At the center of this binding site sat a phenylalanine, carried on a helix of the target, with a helix, a loop and strands of the binder all gathered around it. The target was an SCP2 sterol-binding domain-containing protein from an Actinomycetota bacterium, and its partner was an 85-residue minibinder. Every structure and outcome we will look at was computed, not measured, so real binding may differ.

Here is the target: MPRFLSPQWIEEASAAAATSPELAEASAGVHLVVQQVVTGGPDADVRYVVSFSDGQARLRAGEAADADVTFTTDWESAVAVATGTASAQDAFTSGRLRVRGDVTALLRHARALDGLHAVFAGLRERTTY

And here is the starting binder: SSAEAFGLVAALLAGWDRGVEPVRDPETGDPVILVRRKSDGTEYYLVTVAPDEPARARRLTAEEFREARRLAREDPEELFRRYVR

Predicted complex (target, then binder):
Amino acid sequence: MPRFLSPQWIEEASAAAATSPELAEASAGVHLVVQQVVTGGPDADVRYVVSFSDGQARLRAGEAADADVTFTTDWESAVAVATGTASAQDAFTSGRLRVRGDVTALLRHARALDGLHAVFAGLRERTTY
Amino acid sequence: SSAEAFGLVAALLAGWDRGVEPVRDPETGDPVILVRRKSDGTEYYLVTVAPDEPARARRLTAEEFREARRLAREDPEELFRRYVR
């Protein structure tokens, strides 16, 4: 089972997103690039990009110069939200989850983001934290 | 997970009222977003967004939220003066 946010985990997450017909429908016409930054992990800080391009969602390691929105959080907070031991709302309002950029684009594309969340819910069972 | 890390945003958005509309500052063009927490239904926030800063959430009372929503429609300059600046 891949470790949370490892290169293998990112690759498997991207494959799951690419093969979901529900996500493809939910992301039709969506163009959005989201940079993720998770600091303080067991090996190193993790940077990866989630991109939507008209019905296709992908993840890749690295950075996007053209990111519409950037999320930054520490490892502990990322794991806590991922495992359900803390709420994303609390992390955001306490400043542990920081969001920069075109936040209104997230609201416009909430359906695609819900679709991605649903696709990745199954990965939880196959993830090592 | 990566999905759960990106899902932080989706989980955050799923917890808010879906009818949220952004309102732009007449002076700067920067948006604010009035949100209500969907689960258990009683938390209200004004989220400020600027190009060079992380988004910031200000907790509002129910009365402040109703007023802010009214001002967003009727007098955005007063909304920003009273709740943002």

That phenylalanine was the target's F92, touched by the binder's L12, V47, A55 and A57. Each variant was built on the baseline, meaning the best design so far.

## Variant 1

F6S, A10N and P22L rendered the binder less potent at binding the target, by prediction. Loop residue 6 traded the target's Q36 for H117, while position 22 still touched T104. In the first helix, A10 had rested against the target's L113 and H117, and asparagine found no stable partner. A polar group may have suited that spot poorly.

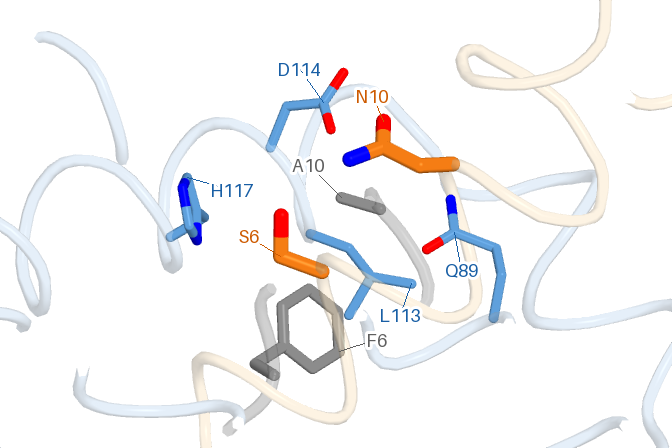
F6S and A10N near target Q89, L113, D114 and H117, with the old binder overlaid on the new pose, old side chains gray, new ones orange and target residues blue. In every panel, a dashed line is a polar contact in that particular model; the discussion ignores those that don't recur across predictions.

## Variant 2

Judged against the baseline, the modelled hold of the F6W, I33W and E53Q variant was far looser. F6 had touched the target's Q36, strand residue I33 had met L107, and loop residue E53 had grazed V99 and R100. The variant could not be placed reliably, so crowding by the tryptophans was only a guess.

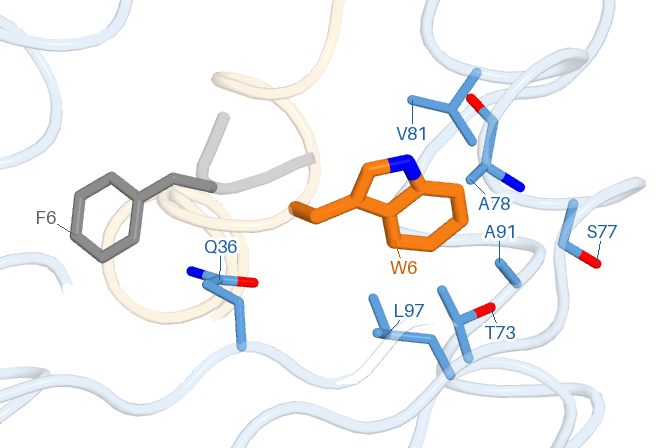
F6W amid target residues including Q36, T73, V81 and L97.

## Variant 3

With A11Q and G15Y, predicted binding came out much weaker than for the baseline. Both helix positions had faced the target's Q89, A11 making a backbone hydrogen bond and G15 just brushing it. No trustworthy pose emerged. Perhaps the larger side chains kept the helix from settling.

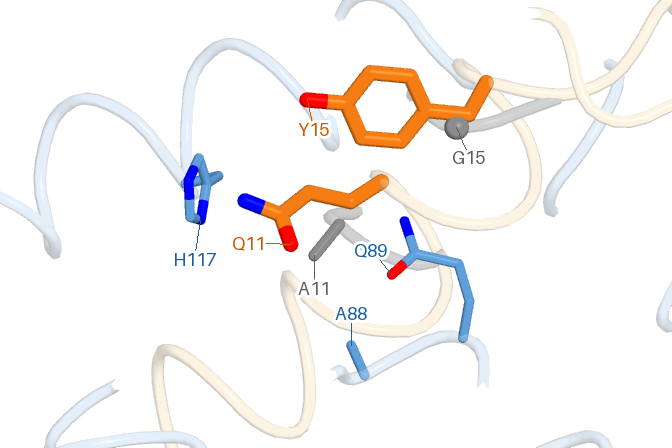
A11Q and G15Y beside target A88, Q89 and H117.

## Variant 4

The binder with S2A and G7R was expected to bind less avidly than the baseline. In the opening loop, A2 gained contact with the target's L5 and Y48, including a backbone hydrogen bond to Y48. R7 leaned on H117, which glycine had only skimmed, but brought its positive charge near the target's R124. Repulsion may have outweighed the gains.

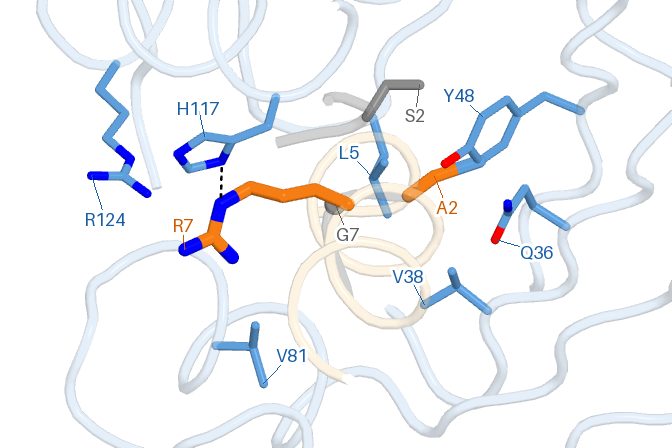
S2A and G7R with target residues including L5, Y48, H117 and R124.

## Variant 5

Given Y45V and E53D, computed binding dropped sharply. Strand residue Y45 had lain against the target's T93, whereas E53 had been marginal. Valine might have been too short to cover T93, but there was no dependable pose to check.

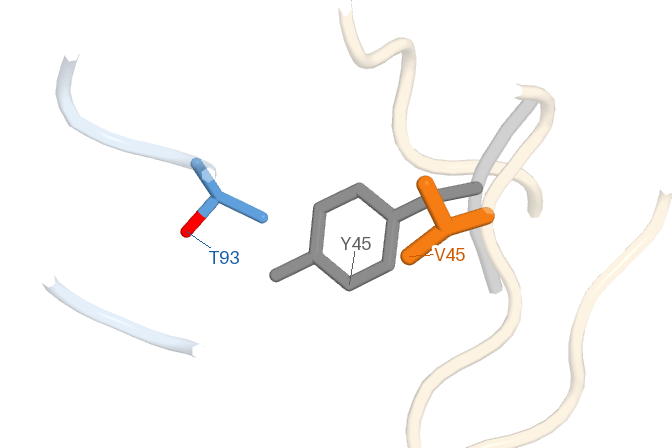
Y45V next to target T93.

## Variant 6

A5S and L12F made the binder more potent in the prediction. Loop residue 5 shifted its light contacts from the target's F4 and Y48 to V81, A82 and H117. In the helix, L12 had packed against the target's A88, Q89 and F92. Phenylalanine instead bridged F71 and F92, keeping the backbone hydrogen bond to Q89, and a ring between aromatic neighbors plausibly filled the space better. Meanwhile, the binder's F6 left Q36 for A82, L123 and R124. Both changes entered the baseline.

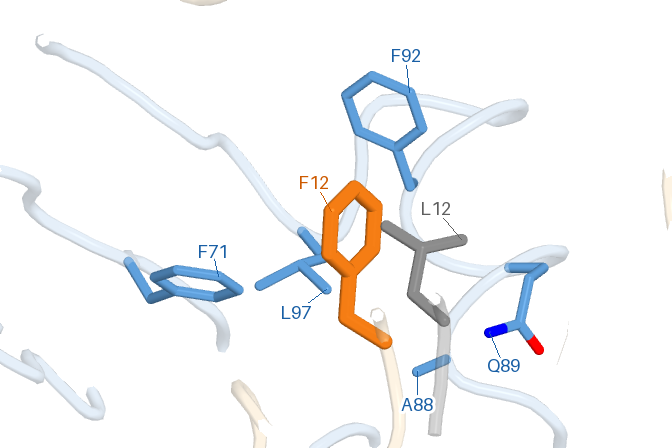
L12F among target F71, A88, Q89, F92 and L97.

## Variant 7

Against that baseline, the E4P, V9A and P54D variant had a firmer predicted hold. Proline at 4 gave up a salt bridge to the target's R124 but nestled against T83, G84 and R124, and neighboring S5 gained backbone hydrogen bonds to V81 and A82. Alanine at 9 kept valine's contacts with the target's F71 and L113. In a distant loop, D54 formed salt bridges with the target's R98 and R100, which proline had merely touched. Loop shape and charge pairing could each have helped, and all three changes were carried forward.

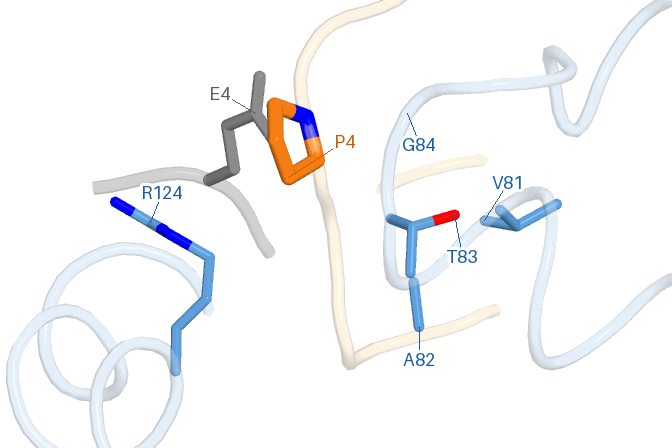
E4P beside target V81, A82, T83, G84 and R124, with the old binder overlaid on the new pose.

## Variant 8

With G7N and A57P, modelled binding came out stronger than for the baseline. G7 had lacked a consistent partner, and asparagine reached the target's L116 without adding charge. In the last strand, proline kept alanine's contact with F92 and added T93. Both changes also restrict backbone freedom, which may have helped. The pair joined the baseline.

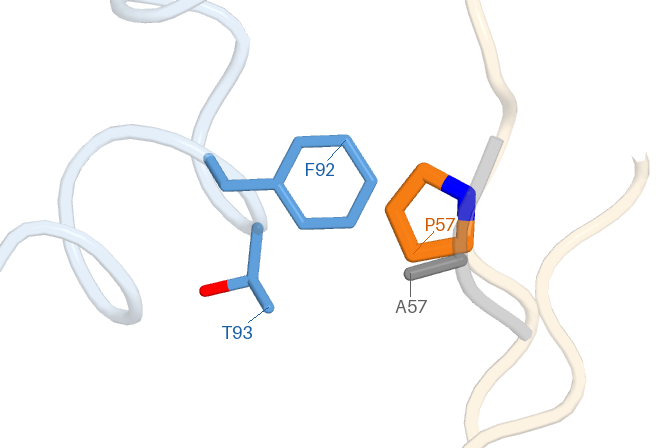
A57P against target F92 and T93.

## Variant 9

The binder with F6M and E53W was predicted to bind about as avidly as the baseline, which stayed in place. F6 by now occupied a pocket lined by the target's F4, W9, A82, F120, L123, R124 and T127. Methionine kept most of these, losing A82 and L123, so a flexible hydrophobic chain seemed an adequate substitute. W53 only grazed R100.

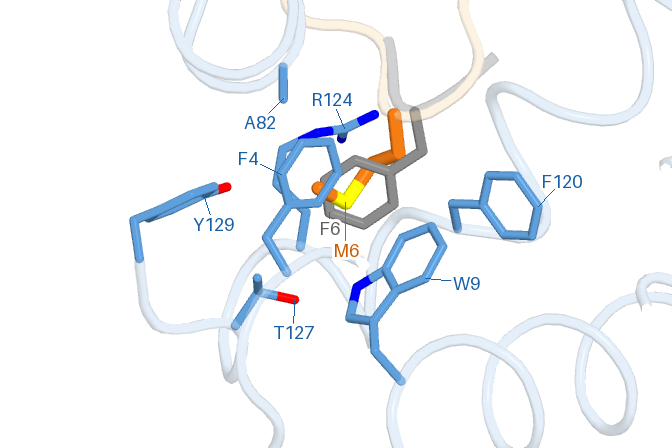
F6M among target residues including F4, W9, F120, R124 and T127.

## Variant 10

Given A11G and S39R, expected binding stayed roughly level, and neither change was kept. Glycine preserved the hydrogen bond to the target's Q89, which needed only backbone. Loop residue 39, previously unengaged, formed a salt bridge with the target's D90. Any benefit may have been offset as the binder's A9 lost L113 and F12 lost V99.

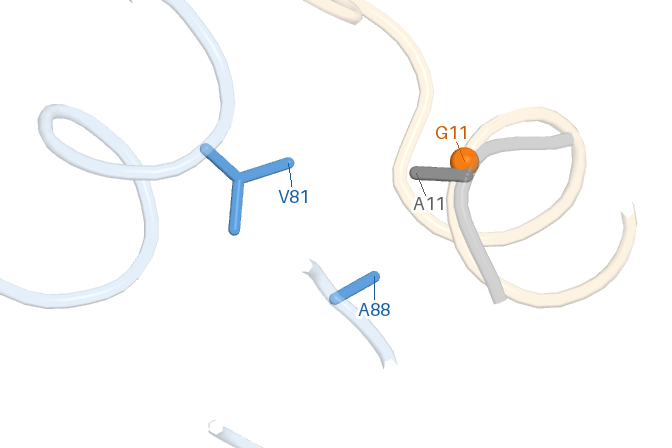
A11G near target V81 and A88.

## Variant 11

L13V and S39R left the binder neither more nor less potent in the model, so the baseline stood. Valine kept leucine's hydrophobic contacts with the target's L106, A110 and L113, and added L107. R39 again paired with D90, again without an overall gain, perhaps because the binder's R37 already served that charge.

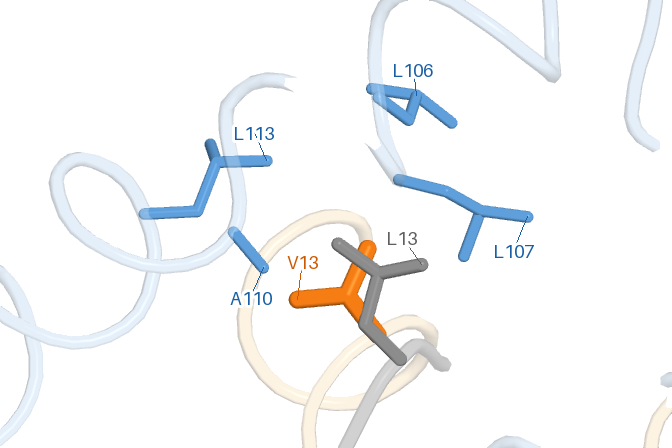
L13V facing target L106, L107, A110 and L113.

## Variant 12

The computed hold of the A3D, Y45H and E53R variant was neither firmer nor looser, and it was set aside. Loop residue 3 still only brushed the target's V81 and G84, and R53 hardly reached R100, so the new charges seemed peripheral. Histidine kept tyrosine's contact with T93, suggesting that a smaller ring could serve.

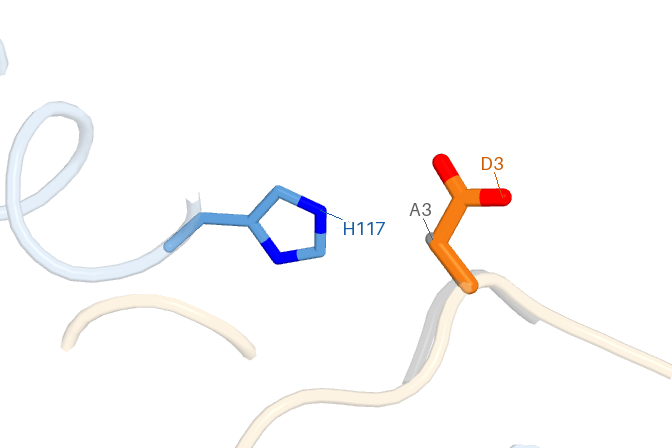
A3D with target H117.

## Variant 13

With A9V, P22S and A55R, predicted binding came out far weaker than for the baseline. Valine added the target's L106 to position 9's contacts, but S22 lost L107 and scarcely touched T104. A55 had tucked against the target's F92 and V99, with a backbone hydrogen bond to V99, and arginine kept none of this. Losing that snug loop contact was a likely cause, though it was not tested alone.

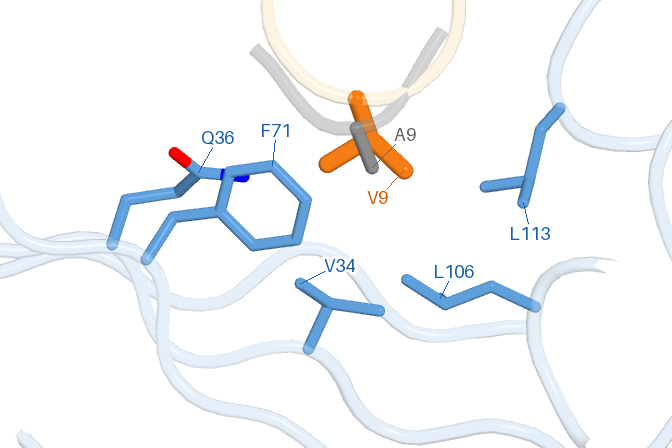
A9V among target V34, Q36, F71, L106 and L113.

## Variant 14

The binder with A9Y, R18K and E53L was expected to bind less avidly than the baseline. Tyrosine reached beyond the target's F71 and L113 to V34, V50 and L116, but the binder's L8 lost Q36 and F71, and F12 lost V99. The ring may have displaced its neighbors. Loop residue 18 also lost its salt bridge to the target's D114, while position 53 remained marginal.

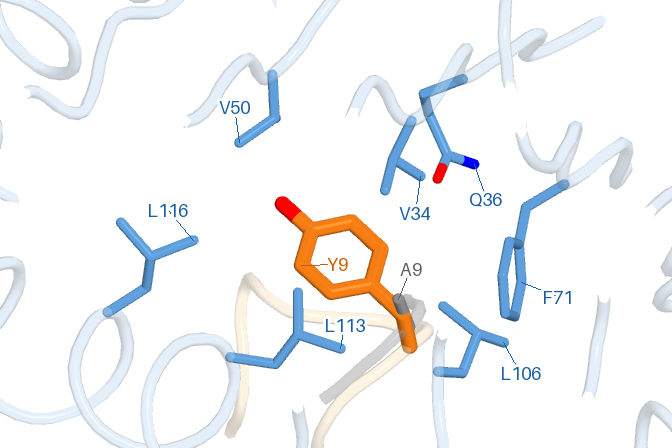
A9Y among target residues including V34, V50, F71, L113 and L116.

## Variant 15

Given P4H, N7K and R37H, modelled binding fell steeply. H4 left the target's T83, G84 and R124 for F120, K7 moved from L116 to H117, and the binder's S5 lost its backbone bond to V81. Strand residue R37 had formed a hydrogen bond to the target's S87 and a salt bridge with D90. Histidine touched Q89 and offered D90 only a hydrogen bond, while the binder's E43 came near that like charge. Both loop seating and charge balance appeared to suffer.

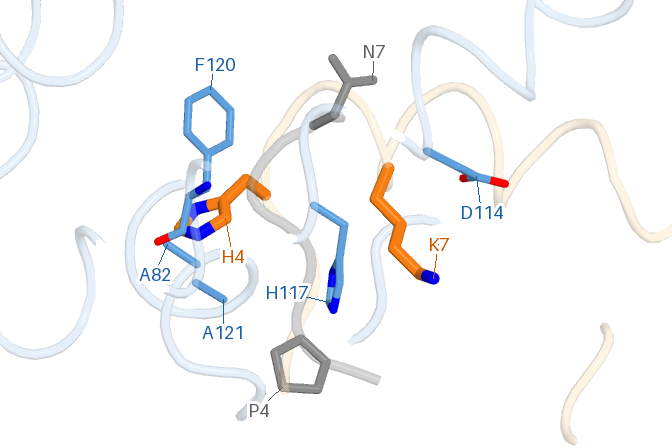
P4H and N7K near target A82, D114, H117, F120 and A121, with the old binder overlaid on the new pose.

## Variant 16

P4Y and W16F rendered the binder less potent, as predicted against the baseline. Tyrosine kept proline's partners and added a backbone hydrogen bond to the target's H117, though the binder's S2 lost S87 and F6 lost T127. Just past the helix, W16 had covered the target's Q89 and F92, and phenylalanine reached only Q89. Uncovering F92 or loosening the opening loop could explain the decline.

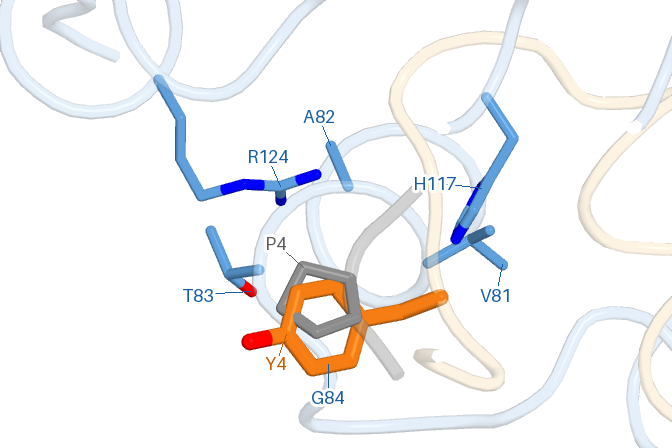
P4Y beside target V81, A82, T83, G84, H117 and R124.

## What the target wanted

The best design was variant 8, carrying E4P, A5S, G7N, V9A, L12F, P54D and A57P. It was predicted to bind far better than the start, with a confidently modelled interface.

Its sequence was: SSAPSFNLAAAFLAGWDRGVEPVRDPETGDPVILVRRKSDGTEYYLVTVAPDEDARPRRLTAEEFREARRLAREDPEELFRRYVR

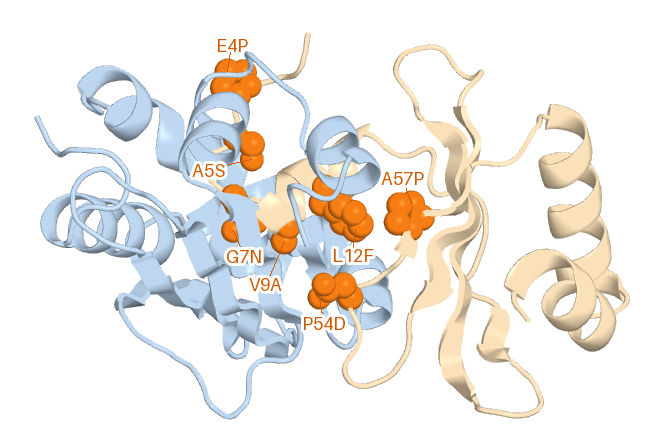
The whole final complex, with the target pale blue, the binder pale orange and side chains that differ from the start as orange spheres.

Changes always came in groups, so preferences at single positions remained inferences. The predictions favored enclosing the target's F92 with the binder's aromatic F12 and W16 and compact V47, A55 and P57. They favored hydrophobic side chains at 6, in the pocket by the target's W9 and F120, and at 8 and 13 along the helix. Small residues suited 9, 10 and 11, as did proline at 4 and 22, neutral asparagine at 7 and a ring at 45.

Around that core, the predictions favored matched charges: the binder's D54 with the target's R98 and R100, R37 with D90, and R18 with D114. Positive charge at 7, bulk at 9, 11, 15, 33 or 55, and replacing proline at 4 appeared only in variants with weaker predicted binding, making them the things to avoid.